Side-chain swaps in a nanobody against a DUF3168 domain-containing protein

The target was a DUF3168 domain-containing protein.

Target sequence: MKIKDIRAALTALVREIAPRAPVVKTDARKPVPRPSFRIDVLPVGGGAACGGAREREVDVDIWYYPKDTDHPRDECDAVADKLLAALDGGFEAGGIWLPLDEDASCDTSQDVLACQFSVSWVETAAEEGEPMEELIYNGEELTT

Starting nanobody, numbered sequentially along the chain: EVQLVESGGGLVQAGGSLRLSCVASGIIDDDVDLAWYRQPPGNERDWVATIFLDVTVYADSVKGRFTVSRDNAKNTLYLQMNSLEPEDTATYYCWDSDNIIWGQGTLVTVSS

Co-folded model of the target and the binder:
Amino acid sequence: MKIKDIRAALTALVREIAPRAPVVKTDARKPVPRPSFRIDVLPVGGGAACGGAREREVDVDIWYYPKDTDHPRDECDAVADKLLAALDGGFEAGGIWLPLDEDASCDTSQDVLACQFSVSWVETAAEEGEPMEELIYNGEELTT
Amino acid sequence: EVQLVESGGGLVQAGGSLRLSCVASGIIDDDVDLAWYRQPPGNERDWVATIFLDVTVYADSVKGRFTVSRDNAKNTLYLQMNSLEPEDTATYYCWDSDNIIWGQGTLVTVSS
């Protein structure tokens, strides 16, 4: 699992809920097209490898820039409802299921949609050879 | 100004294959989303597939049949379409998220 896998999965997720809204990279030189999404995936610290395992965490910001700039709140609320429903229980990235660390927080009060959440997973240094360790974080307890 | 030009569309029978190309007139960075969209006749433009770095994602309707890829030396994005069905009939567009541009489109017609 890598950060790029999370970004790609979220790109697919937002495209399915609003397929006419392209995902854009932030560019201060150009106006943001409308409608559009922006997805920021920010790595937040990780533990040192111990026994070949390491915990990873990313913070996610999903921005939606509405088509209607005069009355954007209703449009943003509708997209927020779809996005929260699509994120309910988590999402799949890099072949594993990622539950959200806590419920996503969406804010539509500033004429754009801003949704924030975090996800975490455990990985090993020898990722190709150790599939069982990928399942422990996302799976059931092994002792039952 | 970067421009995108799609090609490779045409008429194909159901079950057939086509390979679409999207050639850029400038450098396309690996760390941006490059995507294929399609617009069926009389409908809105819908997402098909995205490539970001070496990771690919697909709309559910094309998973397992379509493959997106890129050739950075040629500034070219590809869409390999296999097991084509009449429902795949559309004008196919490429999208560059960094330059915020669309291509001109290439028509794919799948006959039964």

All structures and effects described here came from comparing computed models of the complex, and none was measured.

V55I, in CDR2, was predicted to bind about as well as the starting nanobody, which remained the working design. Valine had rested against the target's helical residues K4 and A8, whereas the larger isoleucine touched only A8. Binder D54 lost its salt bridge to target K4, while framework residues E44 and D46 gained bridges to target K67 and R20. These changes may have offset one another.

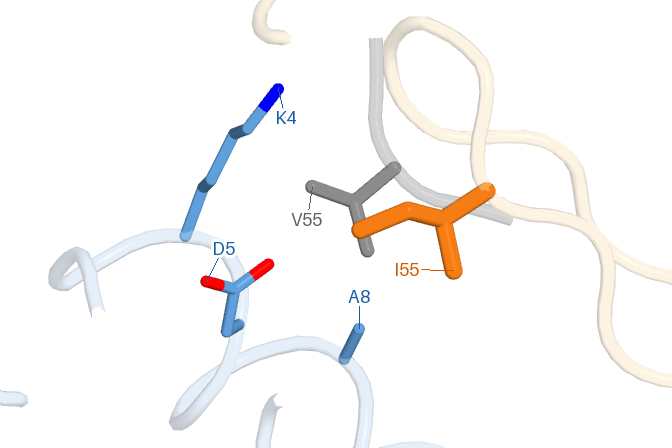
V55I beside target K4, D5 and A8, with the old side chain in gray, the new one in orange and target residues in blue. The close-ups each come from a single predicted structure, whose polar contacts are dashed; the text counts only contacts that most of the models share.

For F52S, in CDR2, weaker binding was computed, and the swap was dropped. The phenyl ring had lain against target K4 and R7, whose long aliphatic stems can support a nonpolar group. Serine was probably too small to cover that surface, although the variant could not be placed reliably on the target.

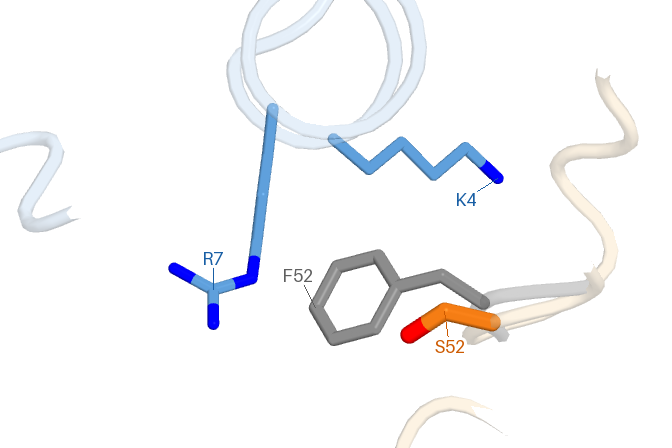
F52S near target K4 and R7, with the variant laid onto the earlier design's pose.

D54E, also in CDR2, brought a predicted loss in complex formation and was not kept. Aspartate had formed a salt bridge with target K4. Glutamate preserved the charge and added one methylene, yet the model found no dependable binding arrangement. The contacts did not explain this, since V55I had given up the same bridge at no net cost.

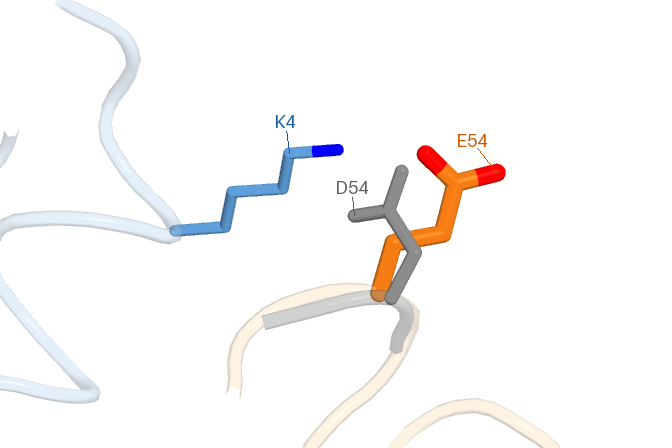
D54E near target K4, with the variant superimposed on the earlier design's pose.

Given S97G, in CDR3, the variant was expected to far surpass the starting nanobody in binding, and it became the working design. Serine had leaned on target V24, whereas glycine formed a hydrogen bond between its own backbone and that of target K25. Removing the side chain plausibly gave the two main chains the room or flexibility to pair. In CDR1, binder D31 gained contact with target K4 and a salt bridge to R7, and binder D33 met target T11. A few contacts disappeared, including the bridge from binder D54 to target K4.

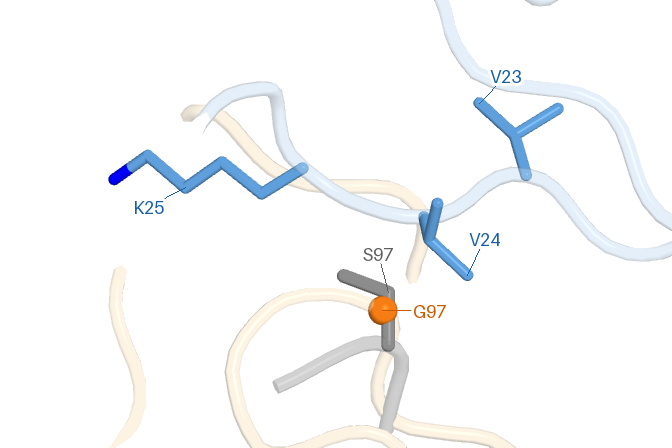
S97G alongside target V23, V24 and K25.

Following D33P, in CDR1, the modelled complex showed severely impaired binding, so aspartate stayed. It had touched target T11 and V23, formed a salt bridge with R15 and hydrogen-bonded to the V23 backbone. The proline variant had no trustworthy placement. Proline lacks both the charge and a backbone NH, and its ring restricts the main chain, so it may have removed polar contacts and distorted the loop as well.

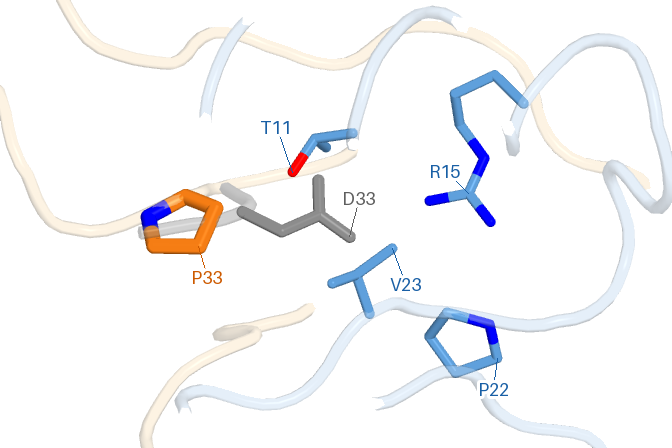
D33P with target T11, R15, P22 and V23, the variant overlaid on the earlier design's pose.

Versus the working design, the F52N variant was predicted to be the weaker binder and was set aside. Phenylalanine by now spanned target R7, A8 and T11, of which asparagine reached only T11. The nanobody shifted on the target, and binder D31 lost its salt bridge to target K25, although CDR1 made some new contacts. Together with F52S, this suggested that a small polar side chain covered too little of the helix.

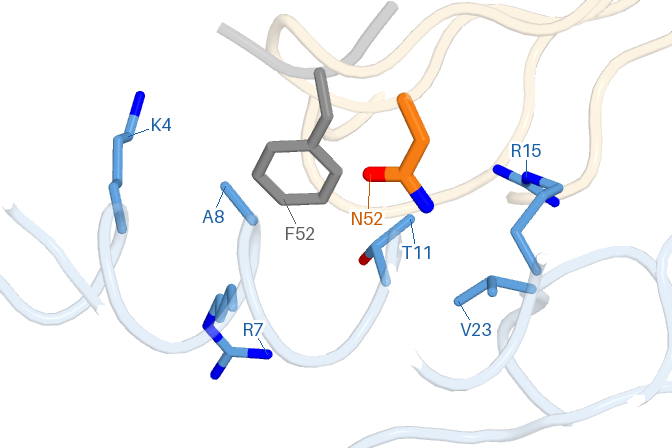
F52N among target K4, R7, A8, T11, R15 and V23.

D33E was predicted to bind better than the working design and was carried forward. Glutamate retained the contacts with target T11 and V23, the salt bridge to R15 and the hydrogen bond to the V23 backbone. Elsewhere, binder E44 regained packing against target R20, and binder V32 left target K25. The longer side chain may have reached the arginine with less strain, but its unchanged set of partners did not establish a cause.

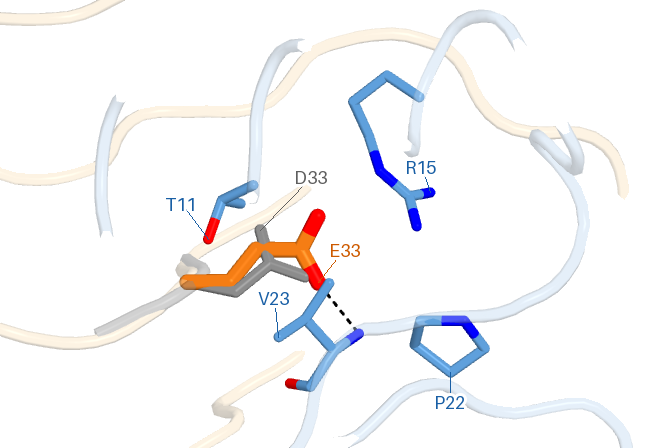
D33E facing target T11, R15, P22 and V23.

For F52S+V57S+I100A, much weaker binding was computed, and the swaps were discarded. Binder position 52 went from covering target R7, A8 and T11 to touching A8 alone. Binder V57 had lain against target A12 and R15, but serine only grazed A12. In CDR3, I100 had contacted target V24, A28 and K30, while alanine scarcely reached V24. The combined loss of nonpolar surface was the likely cause, though this variant could not apportion it among the swaps.

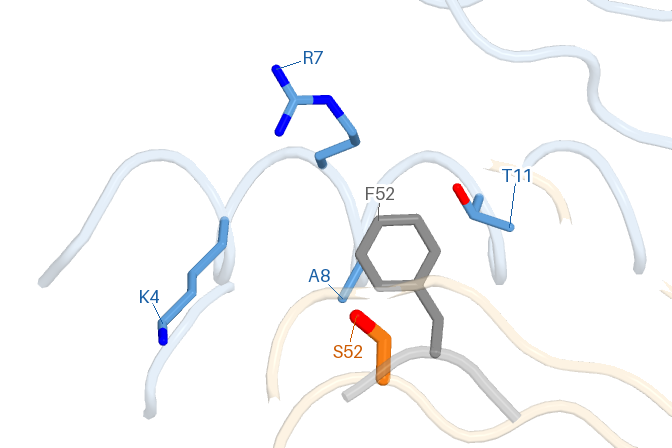
The F52S swap next to target K4, R7, A8 and T11.

E33M+T50L+G97D led to a large predicted loss in complex formation and was not adopted. Binder E33 had paired with target R15, binder T50 had rested on that same arginine, and binder G97 had bonded to the backbone of target K25. No reliable arrangement emerged for the variant. Methionine could not supply the salt bridge, leucine may have crowded the arginine, and aspartate may have obstructed the backbone pairing, but these effects were not separated.

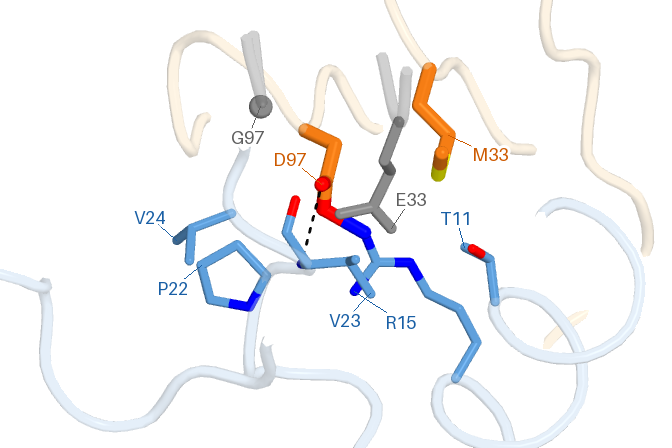
E33M and G97D with target T11, R15, P22, V23 and V24.

Given I100A alone, the variant was expected to roughly equal the working design in binding, and isoleucine was retained. Contacts with target V24, A28 and K30 dwindled to a slight brush with V24. Binder D98 exchanged packing against target K25 for a salt bridge with it, and binder V32 returned to that lysine, perhaps in compensation. The loss with F52S+V57S+I100A therefore probably arose from its CDR2 swaps or from the combination.

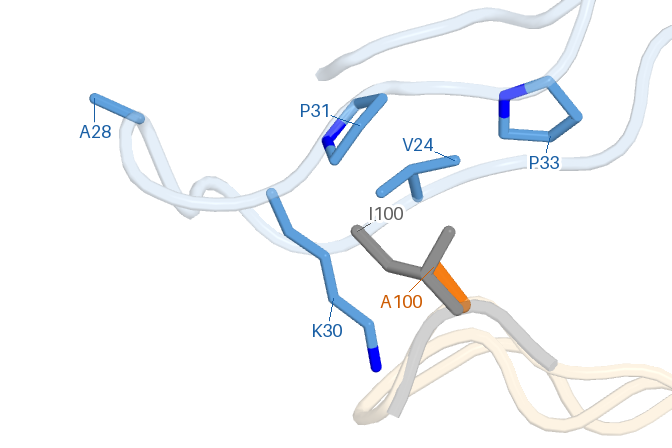
I100A beside target V24, A28, K30, P31 and P33.

Following W95S, in CDR3, predicted binding was greatly impaired, and tryptophan was kept. It had covered P22, V23, V24 and P33 in the target's loops and hydrogen-bonded to the V23 backbone. A broad indole ring suits such a patch of prolines and valines. Serine presumably left that surface uncovered, although the variant's position on the target was too uncertain to assign contacts.

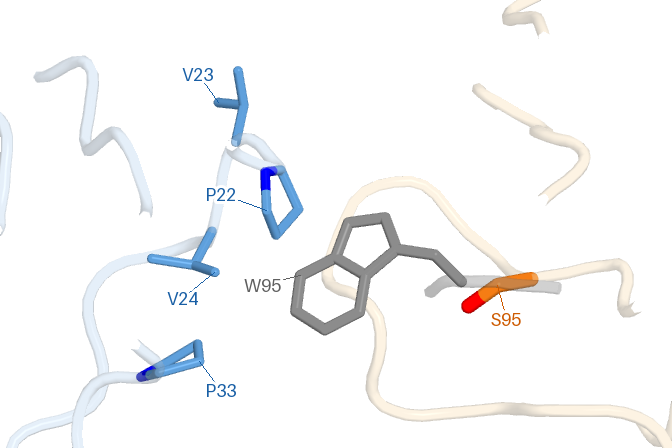
W95S with target P22, V23, V24 and P33, the variant placed in the earlier design's pose.

Versus the working design, V32G+F52H+D54S was predicted to be the stronger binder, and all three swaps were carried forward. Histidine kept phenylalanine's contacts with target R7, A8 and T11 and added a hydrogen bond to T11. Binder positions 32 and 54 had no persistent target contact immediately before or after the change. Target K25 gained a backbone hydrogen bond with binder D31 and a salt bridge with binder D98, and binder L53 met target A8. A ring that can both pack and hydrogen-bond offered a plausible explanation, but the other swaps may have adjusted the loops, so the gain belonged to the set.

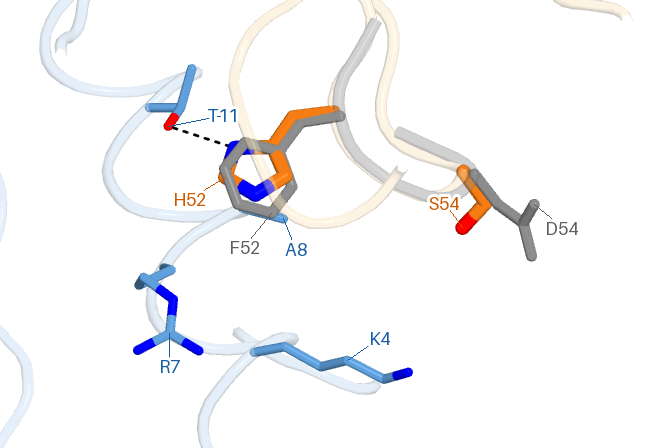
F52H and D54S along target K4, R7, A8 and T11.

T50K, in CDR2, was predicted to bind far worse than the working design and was rejected. Threonine had sat against target R15. With lysine, the nanobody adopted a different pose, in which the new side chain formed a salt bridge with target D61 and a hydrogen bond with Q116. A long, positive side chain beside the arginine probably disfavored the original site, and the new contacts did not make up for leaving it.

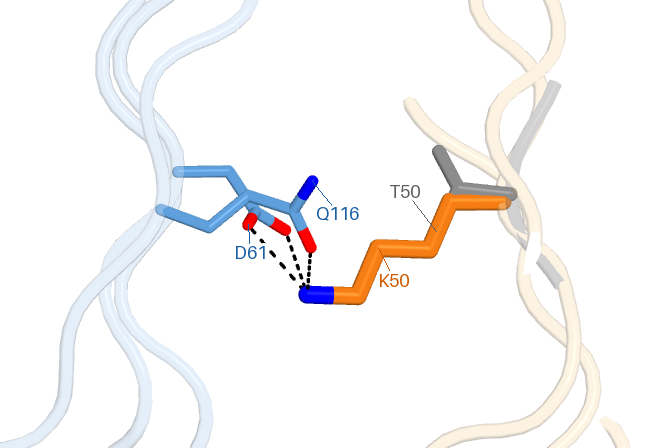
T50K with target D61 and Q116, the old binder laid onto the new pose.

For W95L, much weaker binding was computed, and tryptophan again stayed. Leucine touched target P22 but lost V24, P33 and the hydrogen bond to the V23 backbone. In the binder framework, Y37 lost its hydrogen bond to the backbone of target P19, and W102 parted from target P22. Taken with W95S, this implied that hydrophobicity alone was insufficient and that the size and shape of the indole mattered.

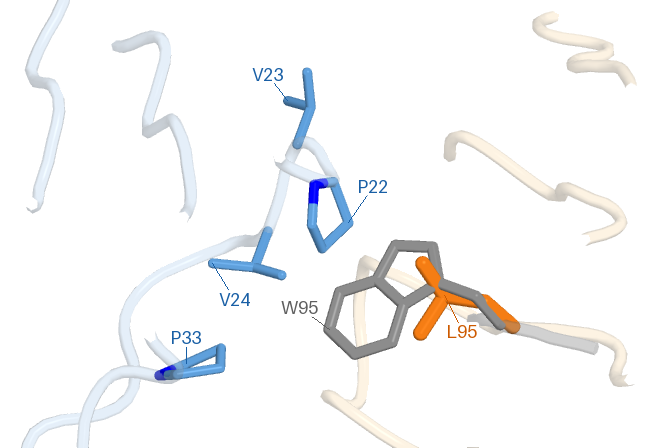
W95L against target P22, V23, V24 and P33.

I100F produced a predicted loss in complex formation and was not retained. Isoleucine had contacted target V24 and K30, with a backbone hydrogen bond to K30. Phenylalanine spread further, over target V24, K25, D27, K30 and V32, but that hydrogen bond disappeared, as did the one between binder D31 and target K25. Since alanine had been tolerated earlier, the ring's bulk may have displaced backbone contacts worth more than the added packing.

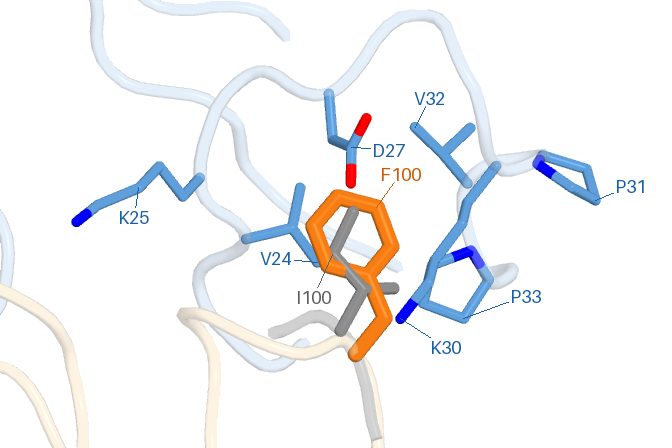
I100F among target V24, K25, D27, K30, P31, V32 and P33.

The best design overall carried V32G+D33E+F52H+D54S+S97G. It was predicted to bind far better than the starting nanobody, and its interface was modelled with confidence.

Final sequence: EVQLVESGGGLVQAGGSLRLSCVASGIIDDDGELAWYRQPPGNERDWVATIHLSVTVYADSVKGRFTVSRDNAKNTLYLQMNSLEPEDTATYYCWDGDNIIWGQGTLVTVSS

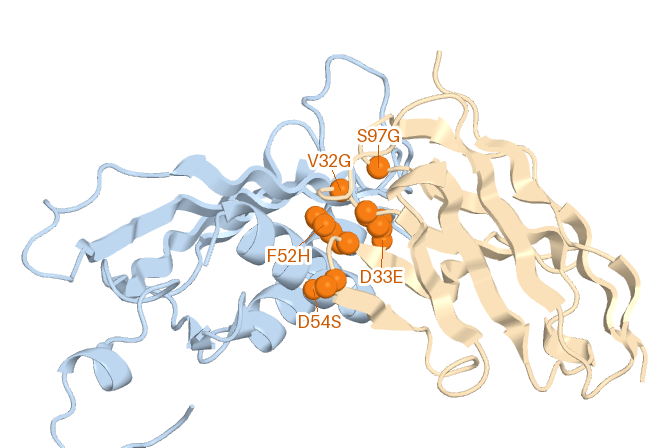
The whole final complex, with the target in pale blue, the binder in pale orange and side chains that differ from the start as orange spheres.

Overall, the predictions favored a binder that engaged both the target's helical face from K4 to R15 and the loop residues from P19 to P33. On the loops, they favored tryptophan at binder position 95 to cover the nonpolar patch, and glycine at 97 to pair with the backbone of target K25. On the helix, they favored an acidic residue at binder position 33, preferably glutamate, to meet target R15. They also favored an aromatic ring at binder position 52, with histidine doing best in the company of G32 and S54. Around this core, binder D29, D31, E44, D46 and D98 paired with the target's lysines and arginines, while framework Y37, W47 and W102 supplied aromatic packing.

The predictions disfavored small polar side chains at binder position 52, proline at 33, lysine at 50, smaller replacements for W95 and, for unclear reasons, glutamate at 54. Position 55 tolerated isoleucine and position 100 tolerated alanine, but phenylalanine at 100 was best avoided, apparently because its extra packing came at the expense of backbone hydrogen bonds.